Fitting an antibody to a mixed helical surface on a DUF2493 protein

This site asks a binder to cover greasy and polar groups at once. A helix presents leucine among glutamates and a glutamine, with exposed backbone at its end and a strand alongside. Burying the leucine is favorable, but any polar neighbor buried with it loses water and needs a new partner. The target is a DUF2493 domain-containing protein from a marine sediment metagenome, possibly just one domain of it. All structures and outcomes here are model predictions, and none comes from an experiment.

The target sequence: MKVIIAGSRQIMNYQLVSAVISNTLSKYNIQITEIVSGCAGGVDTLGEQWALEHGVKVEPFPALWDDITVPNALIRTNKFGKQYNARAGFQRNEKMAQYGDVLIAVWDGESRGTRDMIKAAKSKNLAVYVYNTSIGG

The starting antibody Fv: VH: QVQLQQSGSELVRPGASVKLSCKASGYTYSIDLMHWVKQRPGQGLEWIGTIFLLFGTTYYDEKFKNKATLTVDTSSSTAFMQLSSLTSEDSAVYFCTRATWSPSRGLYFDYWGQGTLVTVSA VL: QAVVTQESALTTSPGETVTLTCRSSTGAITKNNYVNWVQEKPDHFFTGLIGDITNRLPGVPARFSGSLIGHKAALTITGAQTEDESVYFCALWLKRVQVFGGGTKLTVL

Folding the sequences together gives this model.
């Protein structure tokens, strides 16, 4: 199965994220073939480290913030005057939900990017496992 | 580009401890590993351990888990290896080497330190 | 503990093609081992040559190439030069363990 690892950018605890991934795979008998990563900081990067340590392939889905030519881009200008696609993260999450089979999310309960990833995965009928760190783990 | 500068040679007595440093200049990526490697004369390379620079995760070869302690100070971009309870068997040249990993590039040993000679003498 | 085995010594001549090999005691070498090749020149001067099995690091001459051949990793020098006389190490990532081969001394006569 292709497993999406997503979560809050502020979560930097590898021991926690590693345990969540390994325990979820074992508990639900998920035969992982690859990690699907949004290439963001925090949980995404910790999932990539887990893959490196366990010999699992990573399929990267970076958000293309600077590509304002994609269909349905929402063009905005940052405080330095540079244009960007404000929907790049959401569009990347949609592509990941189309590609993957399972979502494991480690979420602070507040991150909008993680909320969107959960919503996209549910809309594609993926198996979704959410671990909310704000309620003790 | 990144360069690794190691601390100078050490002459120490048995039973002492020594702390070696490896300073990096210039960083650009998210998953960086610092490996520490031992080389005795006429011998190959012997892996001591690895520290993941961003998260501080450490792994050691079994032979070194009670000998070496790896740390990093991110504010100074400096990795450290402390060797404790030194014996003549610890006399060697010690290298730090950085590896970087990404899903698109894989794993690369992009820089090597110049080595630090440790001599343990009664 | 995993053992990575290389030829102890090889001899070649300028202009010849030579292949160094690297074998793991744990089984066939795969892409997940992220094979690297490192050159040691006199006075402990180490430089990276090949990363991720096949990719030359910046500044490495095109005569160096890396591959997987059967269960082994290989470093091929096409058109060896006298300055290629060195010790060459392979390095394998085995999940949480970094393993070095014993090194191959290449002599170019």
């Amino acid at each position: 199965m292709k497993v999406i690892i997503a979560g809050s950018r502020q979560i930097m605890n590898y021991q926690l994220v590693s345990a969540v991934i390994s325990n979820t795979l074992s508990k639900y008998n998920i035969q992982i073939t690859e990690i699907v990563s949004g290439c963001a900081g925090g949980v995404d990067t910790l999932g990539e480290q887990w893959a490196l340590e366990h010999g699992v392939k990573v399929e990267p889905f970076p958000a293309l913030w600077d590509d304002i030519t994609v269909p349905n881009a929402l063009i905005r200008t940052n405080k330095f005057g540079k244009q960007y696609n404000a929907r790049a993260g959401f569009q990347r999450n949609e592509k990941m939900a189309q590609y993957g089979d399972v979502l494991i999310a480690v979420w602070d309960g507040e991150s909008r990017g993680t909320r969107d990833m959960i919503k996209a995965a549910k809309s594609k009928n993926l198996a979704v496992y959410v671990y909310n760190t704000s309620i003790g783990g | 580009q990144v360069q690794l500068q190691q601390s100078g040679s050490e002459l120490v007595r048995p039973g002492a401890s020594v702390k070696l440093s490896c300073k990096a200049s210039g960083y650009t990526y998210s998953i960086d590993l610092m490996h520490w490697v031992k080389q005795r004369p006429g011998q190959g390379l012997e892996w001591i351990g690895t520290i993941f620079l961003l998260f501080g995760t450490t792994y050691y070869d079994e032979k070194f888990k009670n000998k070496a302690t790896l740390t990093v100070d991110t504010s100074s971009s400096t990795a450290f290896m402390q060797l404790s309870s030194l014996t003549s068997e610890d006399s060697a040249v010690y290298f730090c080497t950085r590896a970087t990993w990404s899903p698109s590039r894989g794993l690369y040993f992009d820089y090597w330190g110049q080595g630090t000679l440790v001599t343990v003498s009664a | 503990q995993a053992v990575v085995t290389q030829e102890s010594a090889l001899t070649t001549s300028p202009g010849e093609t030579v292949t160094l090999t690297c074998r793991s005691s744990t089984g066939a070498i795969t892409k997940n081992n992220y094979v690297n090749w490192v050159q040691e020149k006199p006075d402990h001067f180490f430089t990276g040559l090949i990363g991720d099995i096949t990719n030359r690091l910046p500044g490495v001459p095109a005569r160096f190439s890396g591959s997987l051949i059967g269960h082994k990793a290989a470093l091929t020098i096409t058109g060896a030069q006298t300055e290629d006389e060195s010790v060459y190490f392979c390095a394998l990532w085995l999940k949480r363990v970094q393993v070095f081969g014993g090194g191959t001394k290449l002599t170019v006569l």

H: and L: mark the antibody's heavy and light chains, and residues without a prefix belong to the target. Numbering runs sequentially along each chain, not by an antibody scheme. Each mutant is compared with the working design, the best one so far, which at first is the starting Fv.

The first mutant is L:R96G, in CDR-L3, where the arginine lies against Glu53. By the model, it is far less likely to bind, and the edit is dropped. No reliable pose emerges. Glycine probably costs both a positive charge beside the glutamate and some of the loop's stiffness.

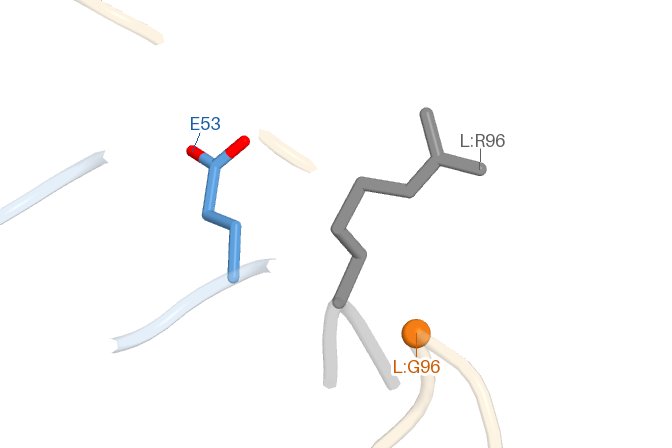
L:R96G near Glu53, overlaid on the starting pose, with the old side chain gray, the new one orange and target residues blue. Each close-up shows one of several predicted models, with close polar atoms joined by dashes; the text follows the consensus of the predictions, so the two can differ.

Next come H:F52Y, H:T57K and L:R96L together. In CDR-H2, H:Phe52 rests on Gln49, Leu52 and Glu53, while H:Thr57 only grazes Tyr14, Gln49 and Glu53. L:Arg96 meets Glu53. Predicted binding becomes far less likely, so none is kept. The model cannot place this mutant with confidence, and the added hydroxyl, long lysine and lost arginine are all suspects.

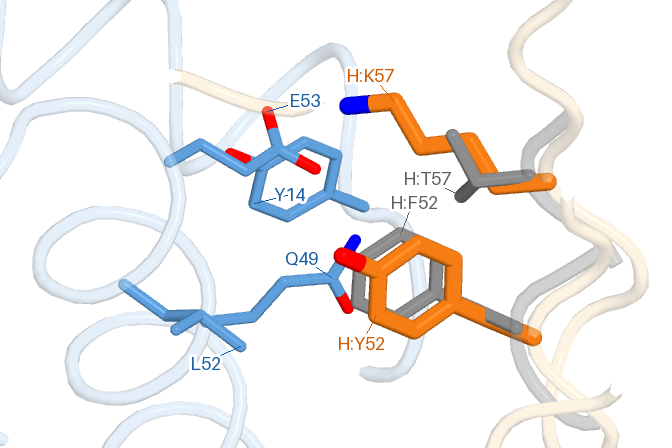
H:F52Y and H:T57K overlaid on the starting pose, with Tyr14, Gln49, Leu52 and Glu53.

H:P103W replaces a CDR-H3 proline that sits on Val58 and Pro60. The model finds this mutant about as likely to bind as the working design, which stays unchanged. Tryptophan keeps Pro60 and reaches Cys39 but gives up Val58. This edge seems to have room for a large ring, with one nonpolar contact simply traded for another.

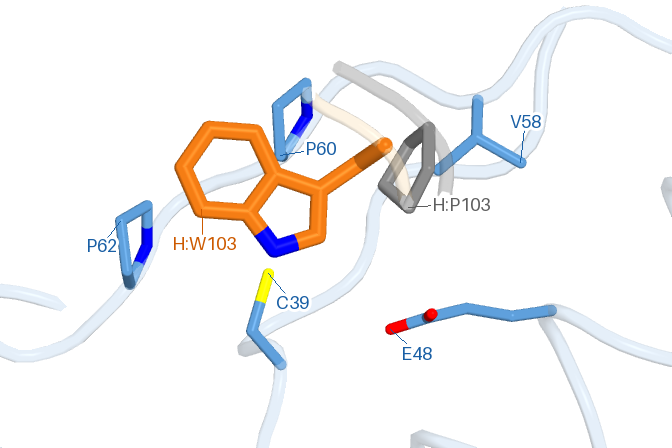
H:P103W with Cys39, Glu48, Val58, Pro60 and Pro62.

H:F52T is then paired with L:W93N. The phenylalanine covers Gln49, Leu52 and Glu53, and the CDR-L3 tryptophan both presses on Leu52 and hydrogen-bonds to its backbone. The pair is far less likely to bind, by the model, and is discarded. There is no dependable pose, but swapping both rings for small polar groups plausibly leaves Leu52 poorly covered.

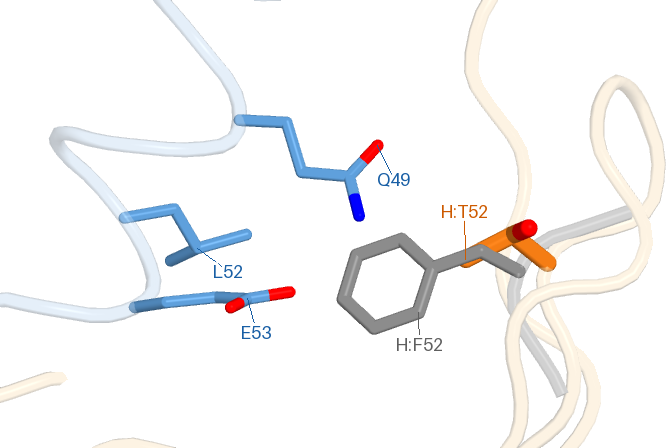
H:F52T overlaid on the starting pose, with Gln49, Leu52 and Glu53.

H:F52H alone changes that same ring over Gln49, Leu52 and Glu53. The model rates binding far less likely and settles on no clear pose, so phenylalanine stays. Here the loss belongs to one edit. Histidine is flat and aromatic too, but smaller and more polar, which suggests that this spot needs a fully nonpolar ring.

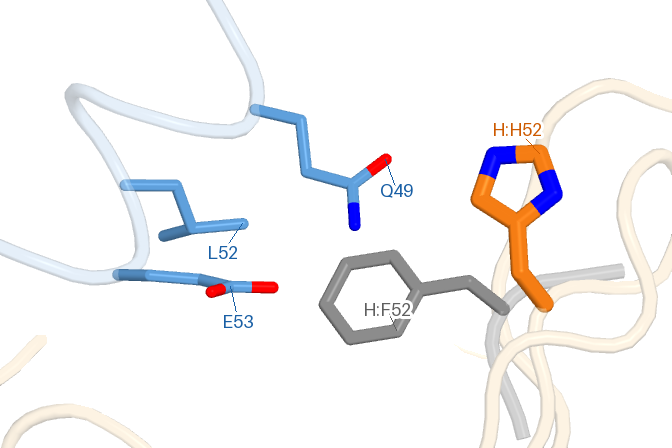
H:F52H overlaid on the starting pose, with Gln49, Leu52 and Glu53.

Another mutant combines H:T57Y and L:K95N. The threonine brushes Tyr14, Gln49 and Glu53, and the lysine lies along Glu53 and His54. This one is far less likely to bind in the model and is set aside. Its placement is uncertain. Tyrosine may crowd the helix, or asparagine may lack the lysine's reach and charge.

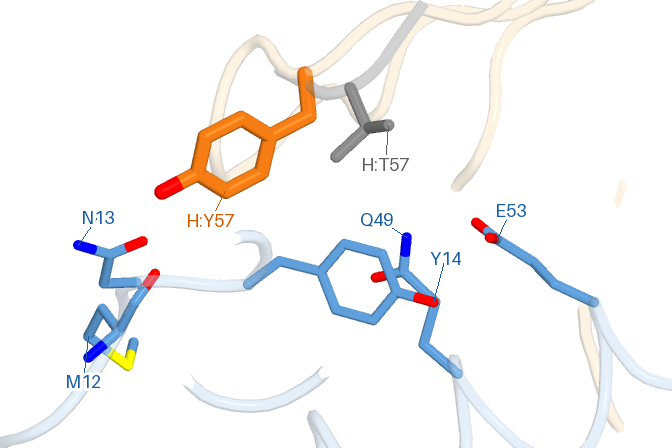
H:T57Y overlaid on the starting pose, with Met12, Asn13, Tyr14, Gln49 and Glu53.

H:I31N, H:F52L and H:F55Y arrive together. H:Ile31 in CDR-H1 touches Thr45, Glu48 and Gln49, H:Phe52 continues along the helix to Glu53, and H:Phe55 leans on Met12, Thr45 and Leu46. The predicted chance of binding falls sharply, and the old residues remain. With no trustworthy pose, the cause is open, though every edit disturbs nonpolar packing along the helix.

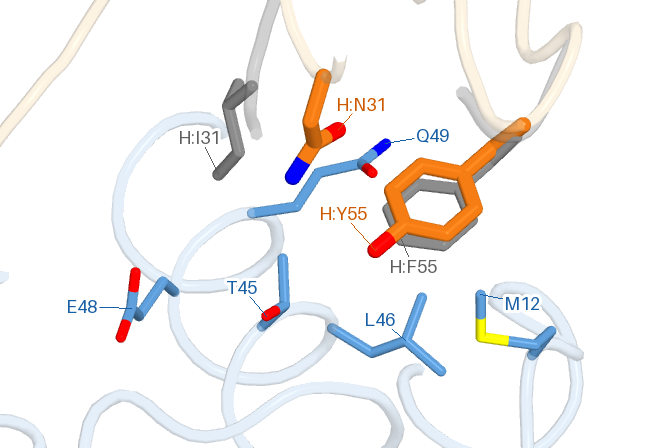
H:I31N and H:F55Y overlaid on the starting pose, with Met12, Thr45, Leu46, Glu48 and Gln49.

H:P103A with L:R96Y alters the proline on Val58 and Pro60 and the arginine on Glu53. By the model, this mutant is less likely to bind, and it is not kept. Alanine holds the proline's contacts, but tyrosine scarcely reaches Glu53, and L:Lys95 loses its contact with that glutamate too. Weaker engagement of Glu53 is the likelier explanation, although a looser CDR-H3 could contribute.

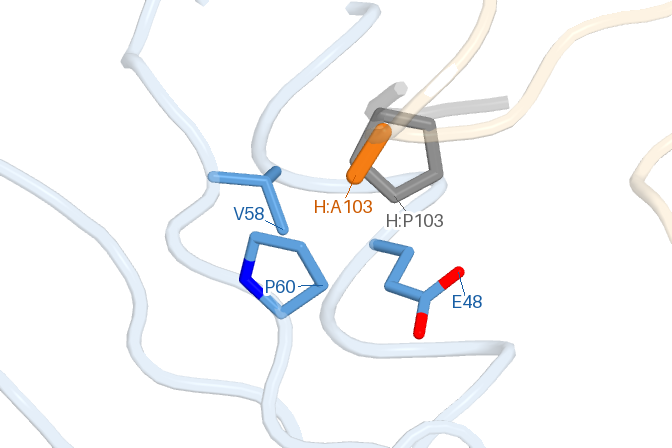
H:P103A with Glu48, Val58 and Pro60.

L:Y34K changes a CDR-L1 tyrosine that packs against Leu52. Binding is far less likely, says the model, so tyrosine is retained. No convincing pose is found. A flexible, charged lysine is presumably a poor substitute for a broad ring against leucine.

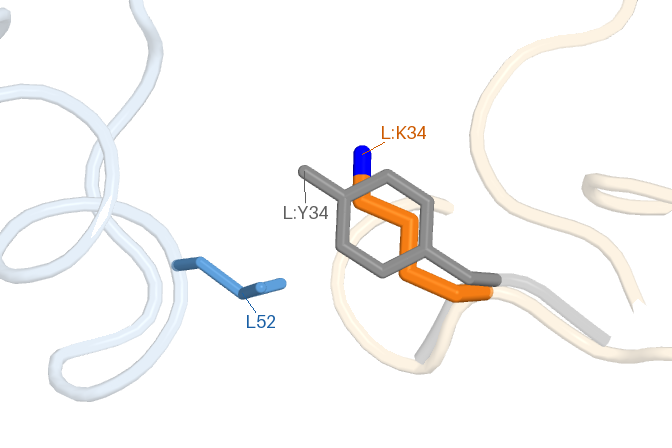
L:Y34K overlaid on the starting pose, with Leu52.

H:F52H returns alongside L:Y34L, changing the ring over Gln49, Leu52 and Glu53 and the tyrosine beside Leu52. The model judges the pair far less likely to bind, and both edits are dropped. The pose is again unresolved. Since H:F52H does such damage alone, this says little about leucine at L:34.

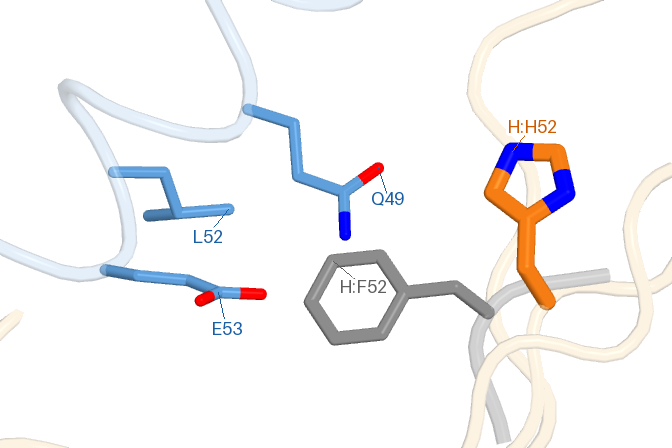
H:F52H overlaid on the starting pose, with Gln49, Leu52 and Glu53 drawn.

L:N32Y and L:R96S act near the helix's end, where the asparagine touches Gly55 and hydrogen-bonds to its backbone, and the arginine meets Glu53. This mutant is predicted to be far less likely to bind and goes no further. It has no firm pose. Tyrosine probably cannot reproduce the short amide's bond, and serine gives up the charge, so either could be responsible.

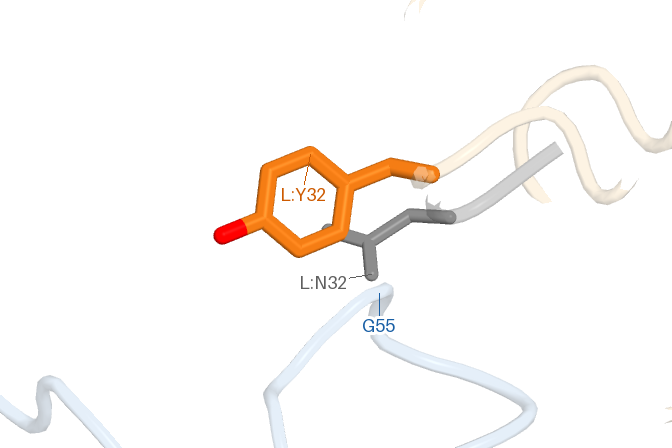
L:N32Y overlaid on the starting pose, with Gly55.

The next set is H:I31R, H:Y59W and H:P103G. The isoleucine contacts Thr45, Glu48 and Gln49, the tyrosine packs on and hydrogen-bonds to Glu53, and the proline covers Val58 and Pro60. The model makes binding far less likely, leaving the working design as it is. No pose is reliable enough to apportion blame among a bulky new charge, a lost hydroxyl and a floppier loop.

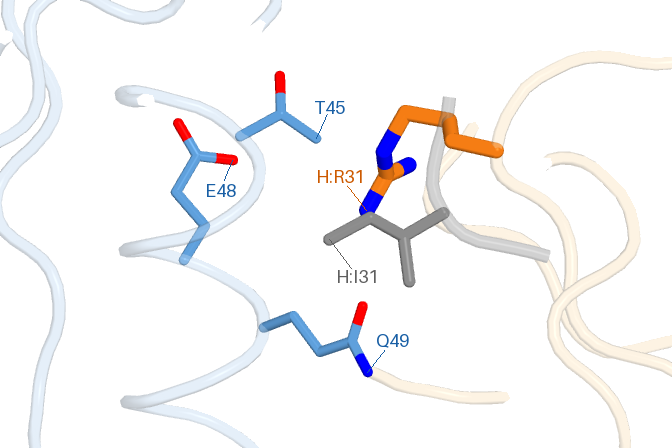
H:I31R overlaid on the starting pose, with Thr45, Glu48 and Gln49.

H:F55T replaces the phenylalanine that leans on Met12, Thr45 and Leu46. By the model, this mutant is far more likely to bind, and it becomes the working design. Threonine gives up the ring's contacts and hydrogen-bonds to Gln49. Neighboring H:Leu54 now packs on Met12, while H:Ile31 loses Thr45. The likely lesson is that a short hydroxyl side chain gives the glutamine a partner and lets the loop settle, which a large ring here may prevent.

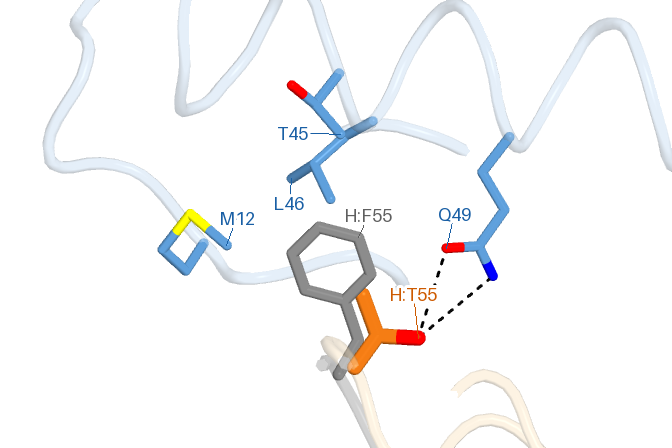
H:F55T with Met12, Thr45, Leu46 and Gln49.

On that background come H:S30G and H:W101Y. The CDR-H1 serine has no steady target contact, and the CDR-H3 tryptophan spans Glu48, Leu52 and Val58. The model finds binding more likely, and both edits are carried forward. Glycine also stays clear of the target, and tyrosine keeps only Leu52, but H:Ile31 regains Thr45 and H:Pro103 picks up Glu48. A smaller ring may let its neighbors approach, or glycine may relax CDR-H1; the two are not tested separately.

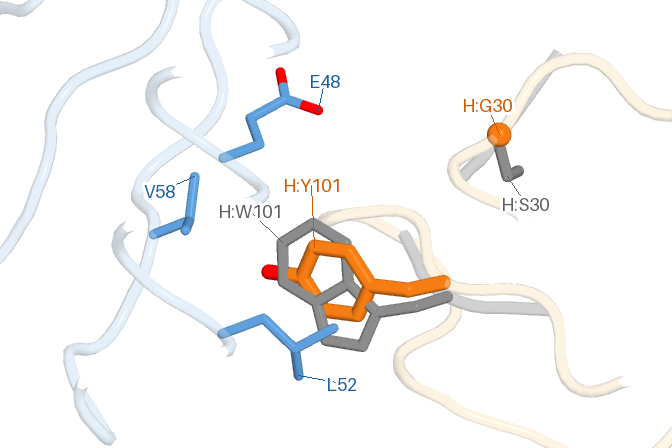
H:W101Y and H:S30G with Glu48, Leu52 and Val58.

H:T28S, H:T58I and H:A99S change one residue in each heavy-chain CDR, none in steady contact with the target. This mutant is more likely to bind, by the model, and takes over as the working design. The new residues make no steady contact either, so contacts do not explain the gain. An effect on loop shape is possible, but no single edit can be credited.

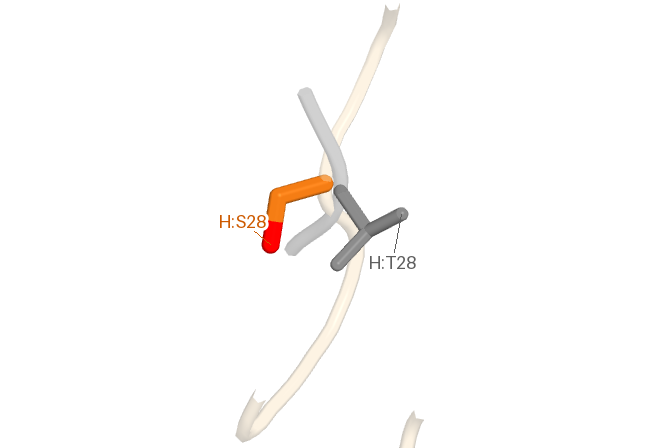
H:T28S, with no target residue near enough to be drawn.

That mutant is the best design overall. It carries H:T28S, H:S30G, H:F55T, H:T58I, H:A99S and H:W101Y, with the light chain unchanged. The model rates it far more likely to bind than the starting Fv and is confident in its interface.

The final sequences: VH: QVQLQQSGSELVRPGASVKLSCKASGYSYGIDLMHWVKQRPGQGLEWIGTIFLLTGTIYYDEKFKNKATLTVDTSSSTAFMQLSSLTSEDSAVYFCTRSTYSPSRGLYFDYWGQGTLVTVSA VL: QAVVTQESALTTSPGETVTLTCRSSTGAITKNNYVNWVQEKPDHFFTGLIGDITNRLPGVPARFSGSLIGHKAALTITGAQTEDESVYFCALWLKRVQVFGGGTKLTVL

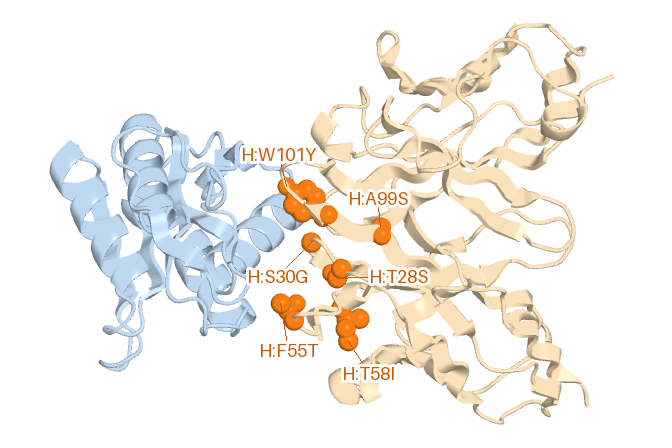
The whole final complex, with the target pale blue, the binder pale orange and side chains that differ from the start as orange spheres.

The predictions favor a largely aromatic enclosure for Leu52, formed in the final design by H:Phe52, H:Tyr101, L:Tyr34 and L:Trp93, with help from H:Leu33. Single edits support keeping the rings at H:52 and L:34, where histidine and lysine respectively are costly. They also favor a small polar residue at H:55. In the final model, H:Thr55 and H:Thr57 both hydrogen-bond to Gln49, flanked by nonpolar H:Leu54 on Met12 and H:Ile31 on Thr45, Glu48 and Gln49.

At the helix's end, the predictions favor hydrogen-bond donors and positive charge. H:Tyr59 bonds to Glu53, L:Arg96 lies against Glu53 and bonds to His54, and L:Lys95 rests on His54 and Gly55. L:Trp93 and L:Asn32 bond to the backbone of Leu52 and Gly55. Of these positions only L:96 is tested alone, so the case for the others is weaker. H:103, by Val58 and Pro60, accepts tryptophan but gains nothing from it. On this evidence, avoid stripping rings from around Leu52, removing the arginine beside Glu53, or assuming that a bigger hydrophobic side chain beats a small one with a well-placed hydrogen bond.